User: The target is a Dabb family protein from the Terrabacteria group.

Target sequence: MIRHCAFFRFQPDITEEQIDQLLGGFVALQDQIGGILDITVGRNVSPGGLGRGFDHGIVMDLVNAAAVEAYLEHPLHLAHAETVVSKLEGGLAGALVFDFERTQVDRHD

Starting minibinder: GKKTIVIDLDDESDDDREAYAEGFNILFKVKQEYEKNNKGKLSEDTEFILRDNGEEVGVVRFEKGKFDLKKVLEFMQLIRKKVLRI

Folding the sequences together gives this model.
């Protein structure tokens, strides 16, 4: 199981309503792309001040590495990703991606 | 003879990768830079090869003064897949 994390630094003129719509676009992909087990999106509320301007993001659980590749290459993801990147401060420099393998021992049965 | 121009994603900065994510522009940017350096239009039949991690992952031919449009579209999709990994 792979946890895919993507955090974003949006341009200053992008409103919270616009950001919510962009994050919602990732949530919508769960119903259209196989292998997405869960997705959560939100705002950085860390009190430590170490966000480095990355104030919003997604956390997505995918079944395996092959599902991650299928997601990343999927036409619907590519179209949405292009839109998101066009709104980031510095383009791709405004995206921080961190994927890791989960040691999952608890199931929500 | 056949000329080869390589676009190597491993050698590009994040800012240059963003330009590549806009797709179509990279072929014309690389062709334009070649023509500037050689002080003339690219007239030779030429392969533009996309390379990632030492592997050839795509090719577009420039023949008879133009790109094969179908292959350009395929090339753009390969670049997007390699760059837009969010």
């Amino acid at each position: 199981m792979i946890r895919h994390c993507a955090f974003f630094r949006f341009q200053p003129d992008i409103t919270e309503e616009q950001i919510d719509q962009l994050l919602g676009g990732f949530v919508a992909l769960q119903d259209q792309i196989g292998g997405i087990l869960d997705i959560t999106v939100g705002r950085n509320v860390s009190p430590g001040g170490l966000g480095r301007g990355f104030d919003h993001g997604i956390v997505m659980d995918l079944v395996n590495a092959a599902a991650v590749e299928a997601y990343l290459e999927h036409p619907l993801h590519l179209a949405h990703a292009e839109t998101v990147v066009s709104k980031l401060e510095g383009g791709l420099a405004g995206a921080l991606v961190f994927d890791f393998e989960r040691t999952q021992v608890d199931r929500h049965d | 003879g056949k000329k080869t121009i390589v676009i190597d994603l491993d050698d590009e900065s994040d800012d240059d990768r963003e330009a590549y994510a806009e797709g179509f522009n990279i072929l014309f940017k690389v062709k334009q830079e070649y023509e500037k350096n050689n002080k003339g239009k690219l007239s030779e039949d030429t392969e533009f090869i996309l390379r990632d991690n030492g592997e050839e992952v795509g090719v577009v031919r420039f023949e008879k003064g133009k790109f094969d449009l179908k292959k350009v579209l395929e090339f753009m999709q390969l670049i997007r897949k390699k760059v837009l990994r969010i």

Advisor: All structures and outcomes here are computed predictions, plausible but untested by experiment.

User: What happens with arginine in place of the binder's Gln77 and methionine in place of Ile86?

Advisor: The variant ranks worse, so the start remains the working design. Neither is placed reliably on the target, leaving no contacts to explain the difference.

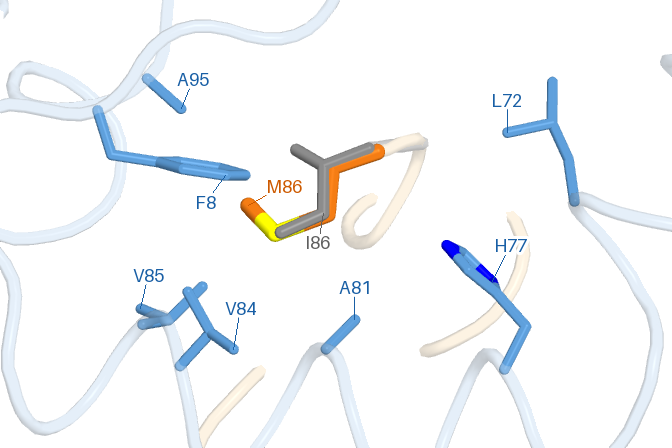
Methionine in place of Ile86 near target Phe8 and Val84, with the old side chain gray, the new one orange and target residues blue. The close-ups each come from a single predicted structure, whose polar contacts are dashed; the discussion ignores those that don't recur across predictions.

User: Valine in place of Phe67 and lysine in place of Arg80?

Advisor: Predicted affinity increases, and both edits carry forward. The binder now has a credible pose, with Lys80 on its second helix forming a salt bridge to target Glu82. Val67 makes no consistent contact, but either edit could be responsible.

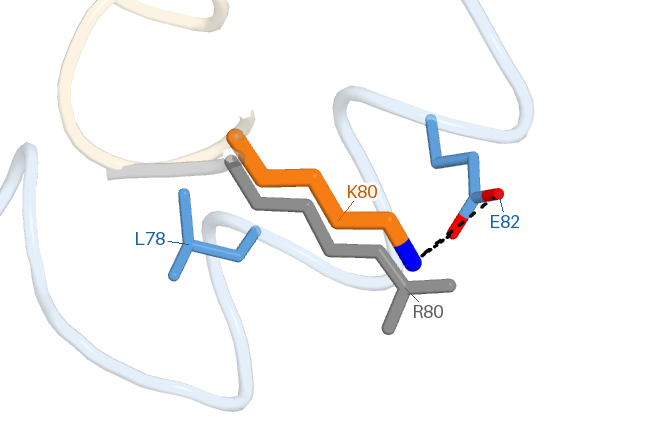
Lysine in place of Arg80, beside target Leu78 and Glu82.

User: Histidine in place of Lys80 and methionine in place of Lys81?

Advisor: This is expected to be a weaker binder, and its placement is uncertain. Both replacements are largely neutral, so losing the bridge to target Glu82 may matter, as may disturbing Lys81's contact with target Leu78.

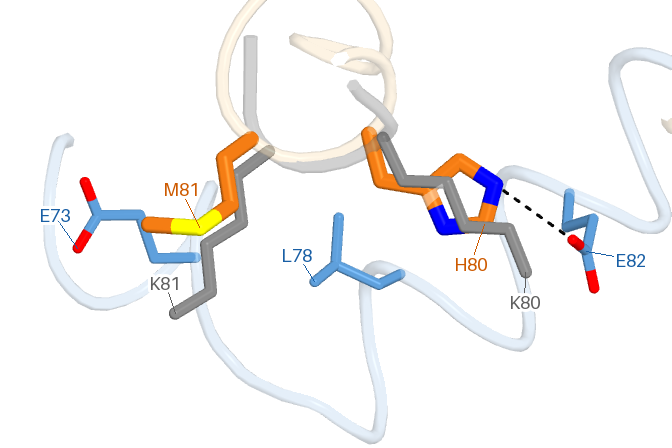
Histidine and methionine in place of Lys80 and Lys81, near target Glu73, Leu78 and Glu82.

User: Isoleucine in place of Val83 and lysine in place of Arg85?

Advisor: It ranks worse, with no dependable pose. In the working design, Val83 rests on target Leu92, while Arg85 pairs with target Glu69 and lies against Leu72. Even conservative edits may upset that fit.

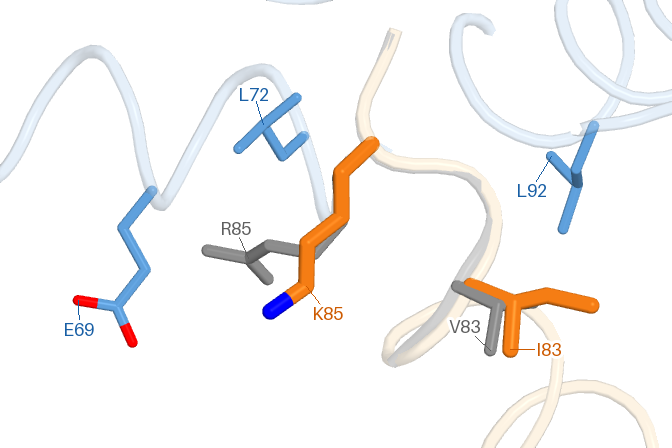
Isoleucine and lysine in place of Val83 and Arg85, near target Glu69, Leu72 and Leu92.

User: Leucine in place of Gln32?

Advisor: The variant is predicted to bind more tightly and becomes the working design. Neither residue consistently touches the target, so contacts don't explain it. Leucine might stabilize the binder's first helix, where it sits.

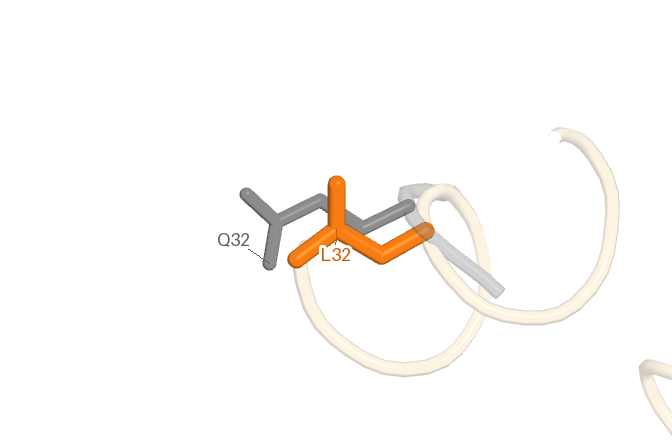
Leucine in place of Gln32, with the old binder overlaid on the new pose and no target residue nearby.

User: Lysine in place of Arg17 and proline in place of Lys81?

Advisor: Predicted affinity is far lower, and the pose becomes unreliable. Arg17 only grazes target Ala93, and Lys81 now just brushes target Glu73 and Leu78. Proline, lacking a backbone amide hydrogen, may disrupt the second helix.

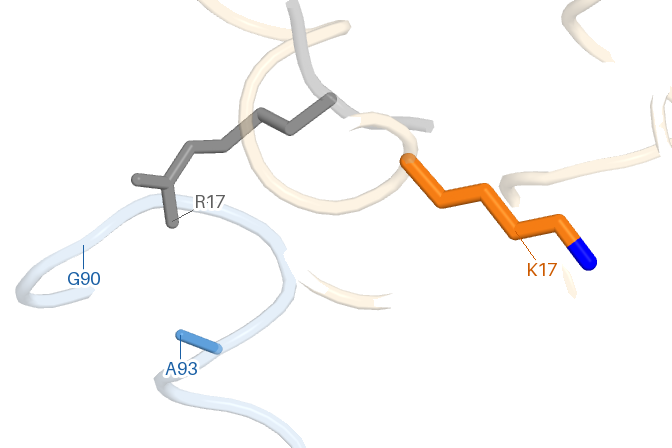
Lysine in place of Arg17, near target Gly90 and Ala93.

User: Tryptophan in place of Leu84 and phenylalanine in place of Ile86?

Advisor: This ranks far worse and cannot be placed with confidence. In the working design's tail, Leu84 lies against target Glu82 and Val85. Ile86 fills a pocket of target Phe8, Phe26, Ala81, Val84 and Val97, its backbone hydrogen-bonding to His4 and Tyr71. Two aromatic replacements may crowd this region.

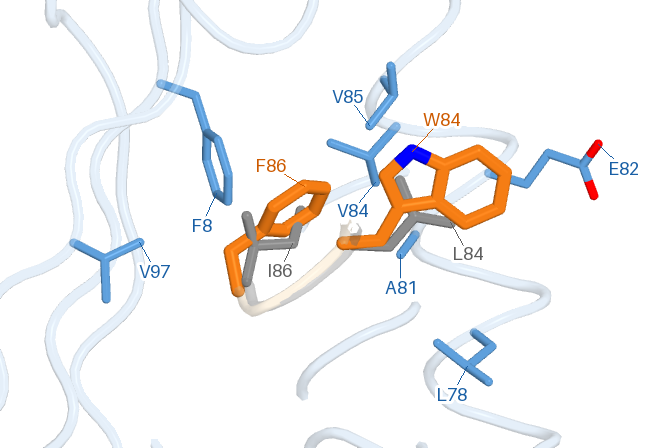
Tryptophan and phenylalanine in place of Leu84 and Ile86, near target Phe8, Glu82 and Val85.

User: Phenylalanine in place of Lys80 and tyrosine in place of Ile86?

Advisor: Predicted affinity decreases sharply, with no trustworthy pose. Phenylalanine cannot form the salt bridge to target Glu82, and tyrosine may be too large and polar for the pocket.

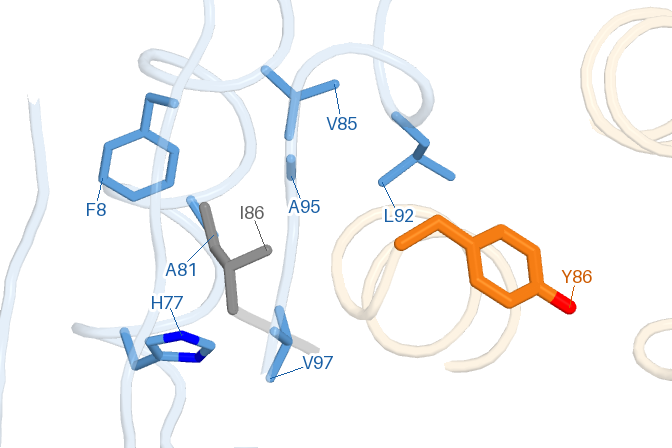
Tyrosine in place of Ile86, overlaid on the earlier pose near target Phe8, Ala81 and Val97.

User: Histidine in place of Leu84?

Advisor: With this edit alone, the variant is predicted to bind far more weakly. Its placement is unclear, but a polar ring probably substitutes poorly for leucine against target Val85 and the carbon stem of Glu82.

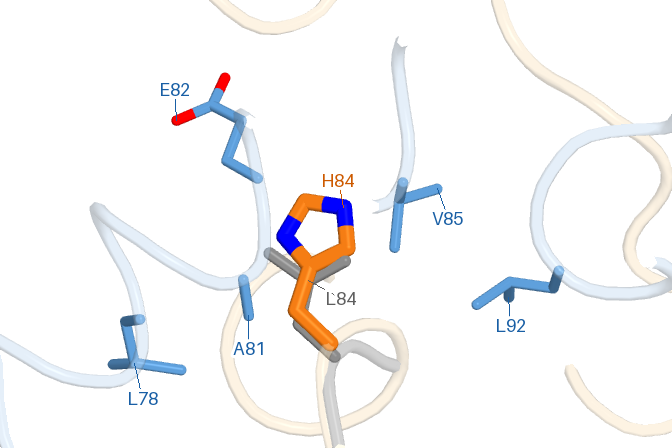
Histidine in place of Leu84, near target Glu82 and Val85.

User: Tyrosine in place of Phe24 and leucine in place of Phe28?

Advisor: It ranks better, and both edits stay. Phe24 only skims target Glu82 and Phe28 has no stable contact, whereas Tyr24 meets target Leu92 and Leu28 meets target Val85 and Ser86. Binder Asn25 also gains hydrogen bonds to the target backbone at Gly90 and Leu92. Engaging the first helix apparently outweighs losing Lys80's salt bridge.

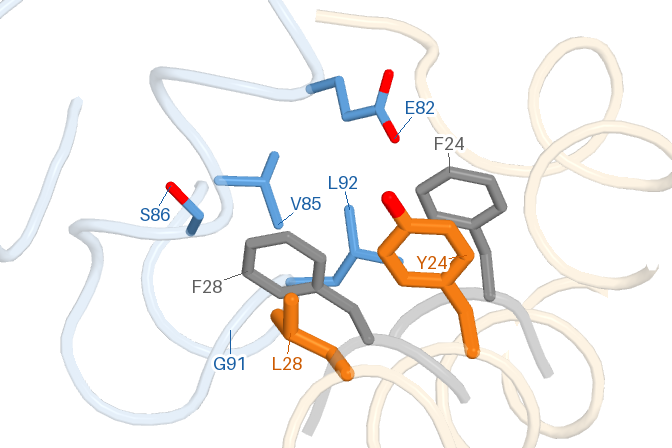
Tyrosine and leucine in place of Phe24 and Phe28 near target Val85, Ser86 and Leu92, with the old binder overlaid on the new pose.

User: Asparagine in place of Asp10 and leucine in place of Ile86?

Advisor: Predicted affinity is higher, making this the working design. Leu86 trades contact with target Val97 for Val85 and adds a backbone hydrogen bond to target His77. Loop position 10 has no lasting contact either way, so pocket fit is the likelier cause, though it isn't isolated.

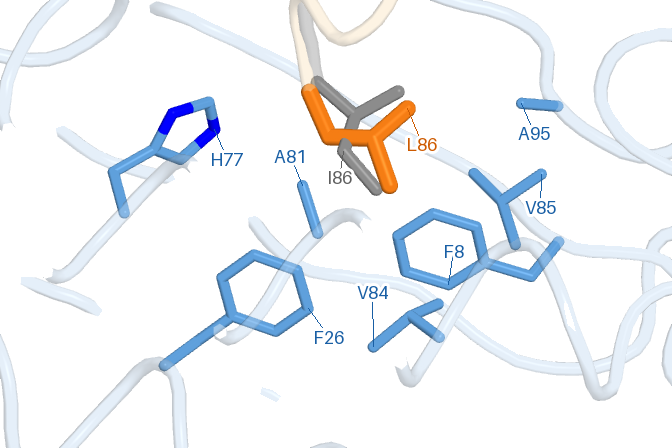
Leucine in place of Ile86, among target Phe8, Phe26, His77 and Val85.

User: Aspartate in place of Asn25 and isoleucine in place of Phe48?

Advisor: The pair ranks worse. Position 25 loses its hydrogen bond to target Gly90. Binder Gln77 and Lys81 release target Glu82 and Glu73 respectively, although binder Tyr24 and Lys31 pick up Glu82. Position 48, on a strand outside the interface, could act through the fold.

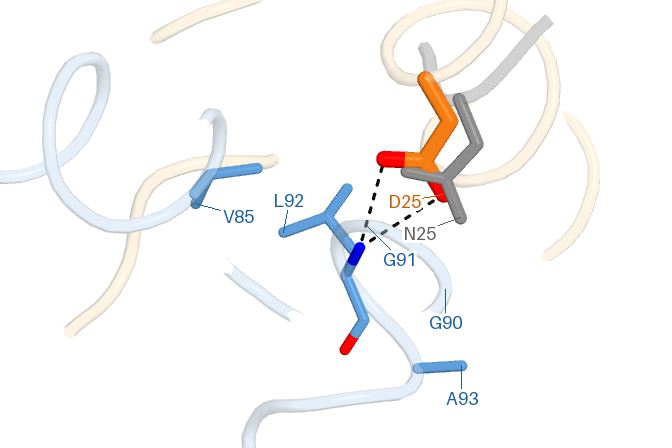
Aspartate in place of Asn25, beside target Gly90, Gly91 and Leu92.

User: Glutamate in place of Lys80 and phenylalanine in place of Leu86?

Advisor: Predicted affinity is lower. Glu80 still lies against target Leu78 but may be repelled by nearby Glu82. Phe86 stays in the pocket and reaches target Ala95, yet loses the His77 hydrogen bond. Binder Gln77 and Lys81 again lose their polar links.

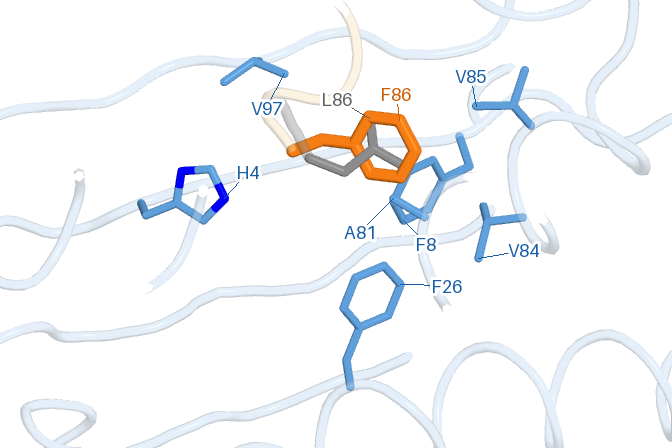
Phenylalanine in place of Leu86, among target Phe8, Phe26 and Val84.

User: Glutamine in place of Asn25 and asparagine in place of Arg85?

Advisor: A much weaker binder is expected, with no reliable placement. Asparagine cannot replace Arg85's salt bridge to target Glu69, and the longer glutamine may misalign the hydrogen bonds to target Gly90 and Leu92.

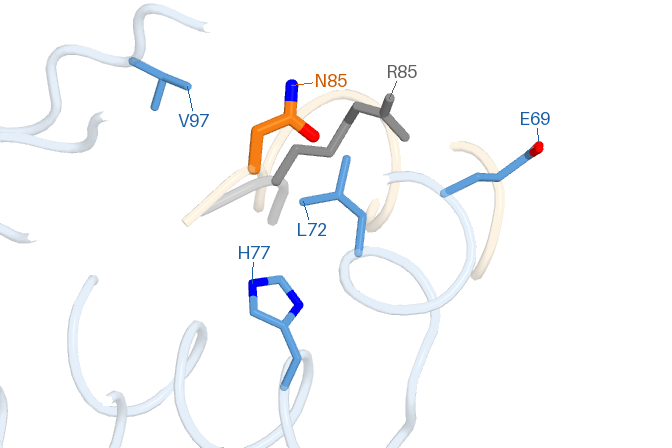
Asparagine in place of Arg85, near target Glu69 and Leu72.

User: Alanine in place of both Asp15 and Lys80?

Advisor: Predicted affinity decreases. Loop position 15 stays out of steady contact, while Ala80 hardly reaches target Leu78, where lysine rests. The polar links from binder Gln77 and Lys81 disappear, as does Leu84's contact with target Val85, which may explain the decline.

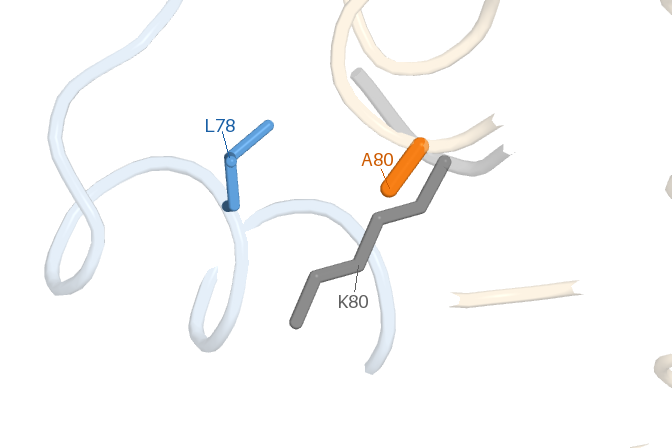
Alanine in place of Lys80, beside target Leu78.

User: Phenylalanine in place of Asn25 and histidine in place of Leu86?

Advisor: This ranks far worse, and the pose is doubtful. Phenylalanine's side chain cannot hydrogen-bond to target Gly90 or Leu92, and histidine probably suits the hydrophobic pocket poorly.

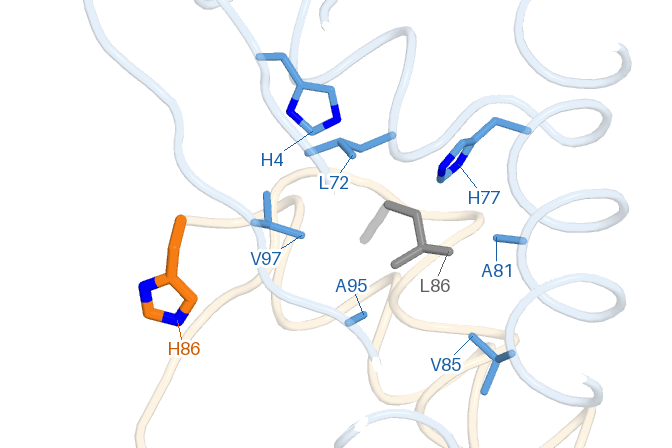
Histidine in place of Leu86, overlaid on the earlier pose near target His4, Ala81 and Val85.

User: Aspartate in place of Asn25 and isoleucine in place of Val57?

Advisor: The variant is predicted to bind more tightly, and both edits are kept. Asp25 hydrogen-bonds to the target backbone at Leu92 and Ala93 rather than Gly90 and Leu92, while binder Lys80 eases off target Leu78. Strand position 57 makes no regular contact. Since Asp25 also appears in a variant that ranks worse, the accompanying edit seems to matter.

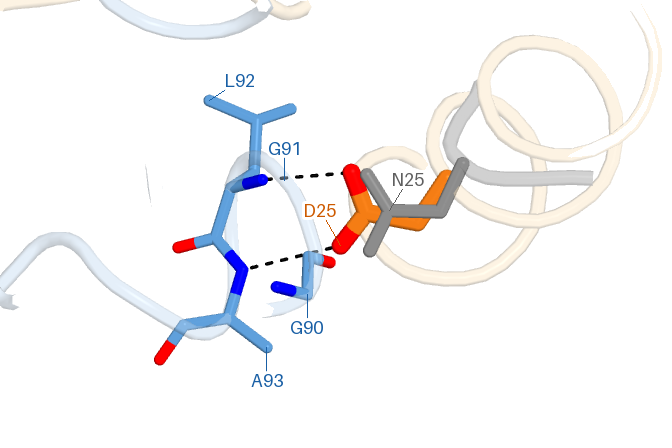
Aspartate in place of Asn25, beside target Gly91, Leu92 and Ala93.

User: Leucine in place of Ile79 and alanine in place of Lys80?

Advisor: It ranks worse. Local contacts don't say why: before and after, position 79 stays off the target and position 80 only brushes target Leu78. Elsewhere, Asp25 loses its bond to target Ala93, perhaps outweighing new contacts with target Glu82 and Leu78.

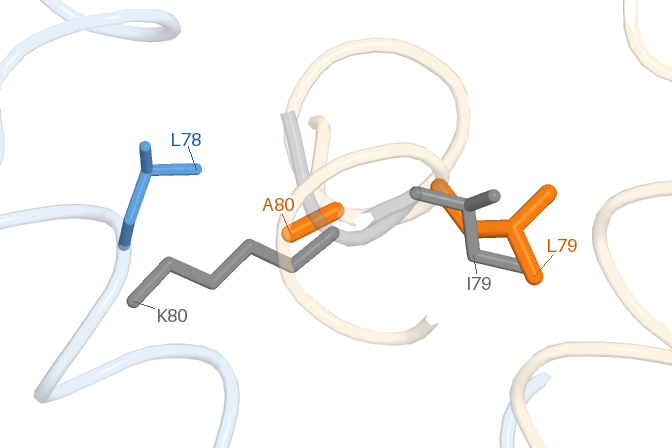
Leucine and alanine in place of Ile79 and Lys80, near target Leu78.

User: Which design is best overall?

Advisor: The working design, which ranks far better than the start. It carries Asn10, Tyr24, Asp25, Leu28, Leu32, Ile57, Val67, Lys80 and Leu86.

Final sequence: GKKTIVIDLNDESDDDREAYAEGYDILLKVKLEYEKNNKGKLSEDTEFILRDNGEEIGVVRFEKGKVDLKKVLEFMQLIKKKVLRL

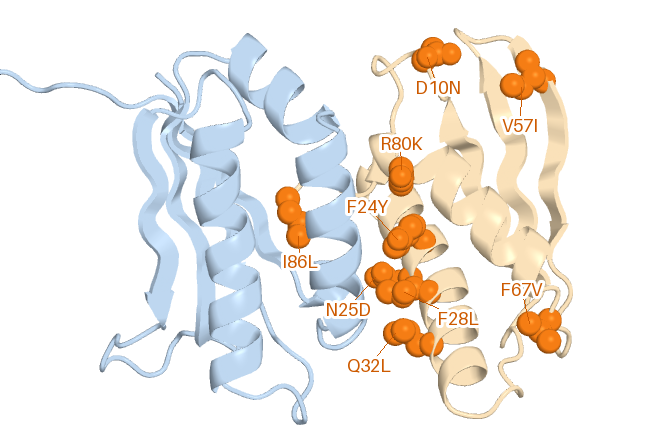
The final complex, with the target pale blue, the binder pale orange and side chains that differ from the start as orange spheres.

User: What does this target want from a binder?

Advisor: The predictions favor a tail with leucine at 86, its side chain in the target's Phe8 and Phe26 pocket and its backbone bonded to His4, Tyr71 and His77. Beside it, they favor hydrophobic Leu84 against target Val85, positive Arg85 facing target Glu69, and compact Val83 on target Leu92.

On the first helix, they favor Tyr24 and Leu28 covering target Leu92 and Val85, with a short hydrogen-bonding side chain at 25 for the target's loop backbone. On the second, polar Gln77 meets target Glu82, and Lys81 lies along target Glu73 and Leu78. Every variant replacing Lys80 ranks worse, though each has another edit too.

The clearest thing to avoid is histidine at binder position 84. Paired edits also argue against aromatic rings at 86, proline at 81 and replacing Arg85.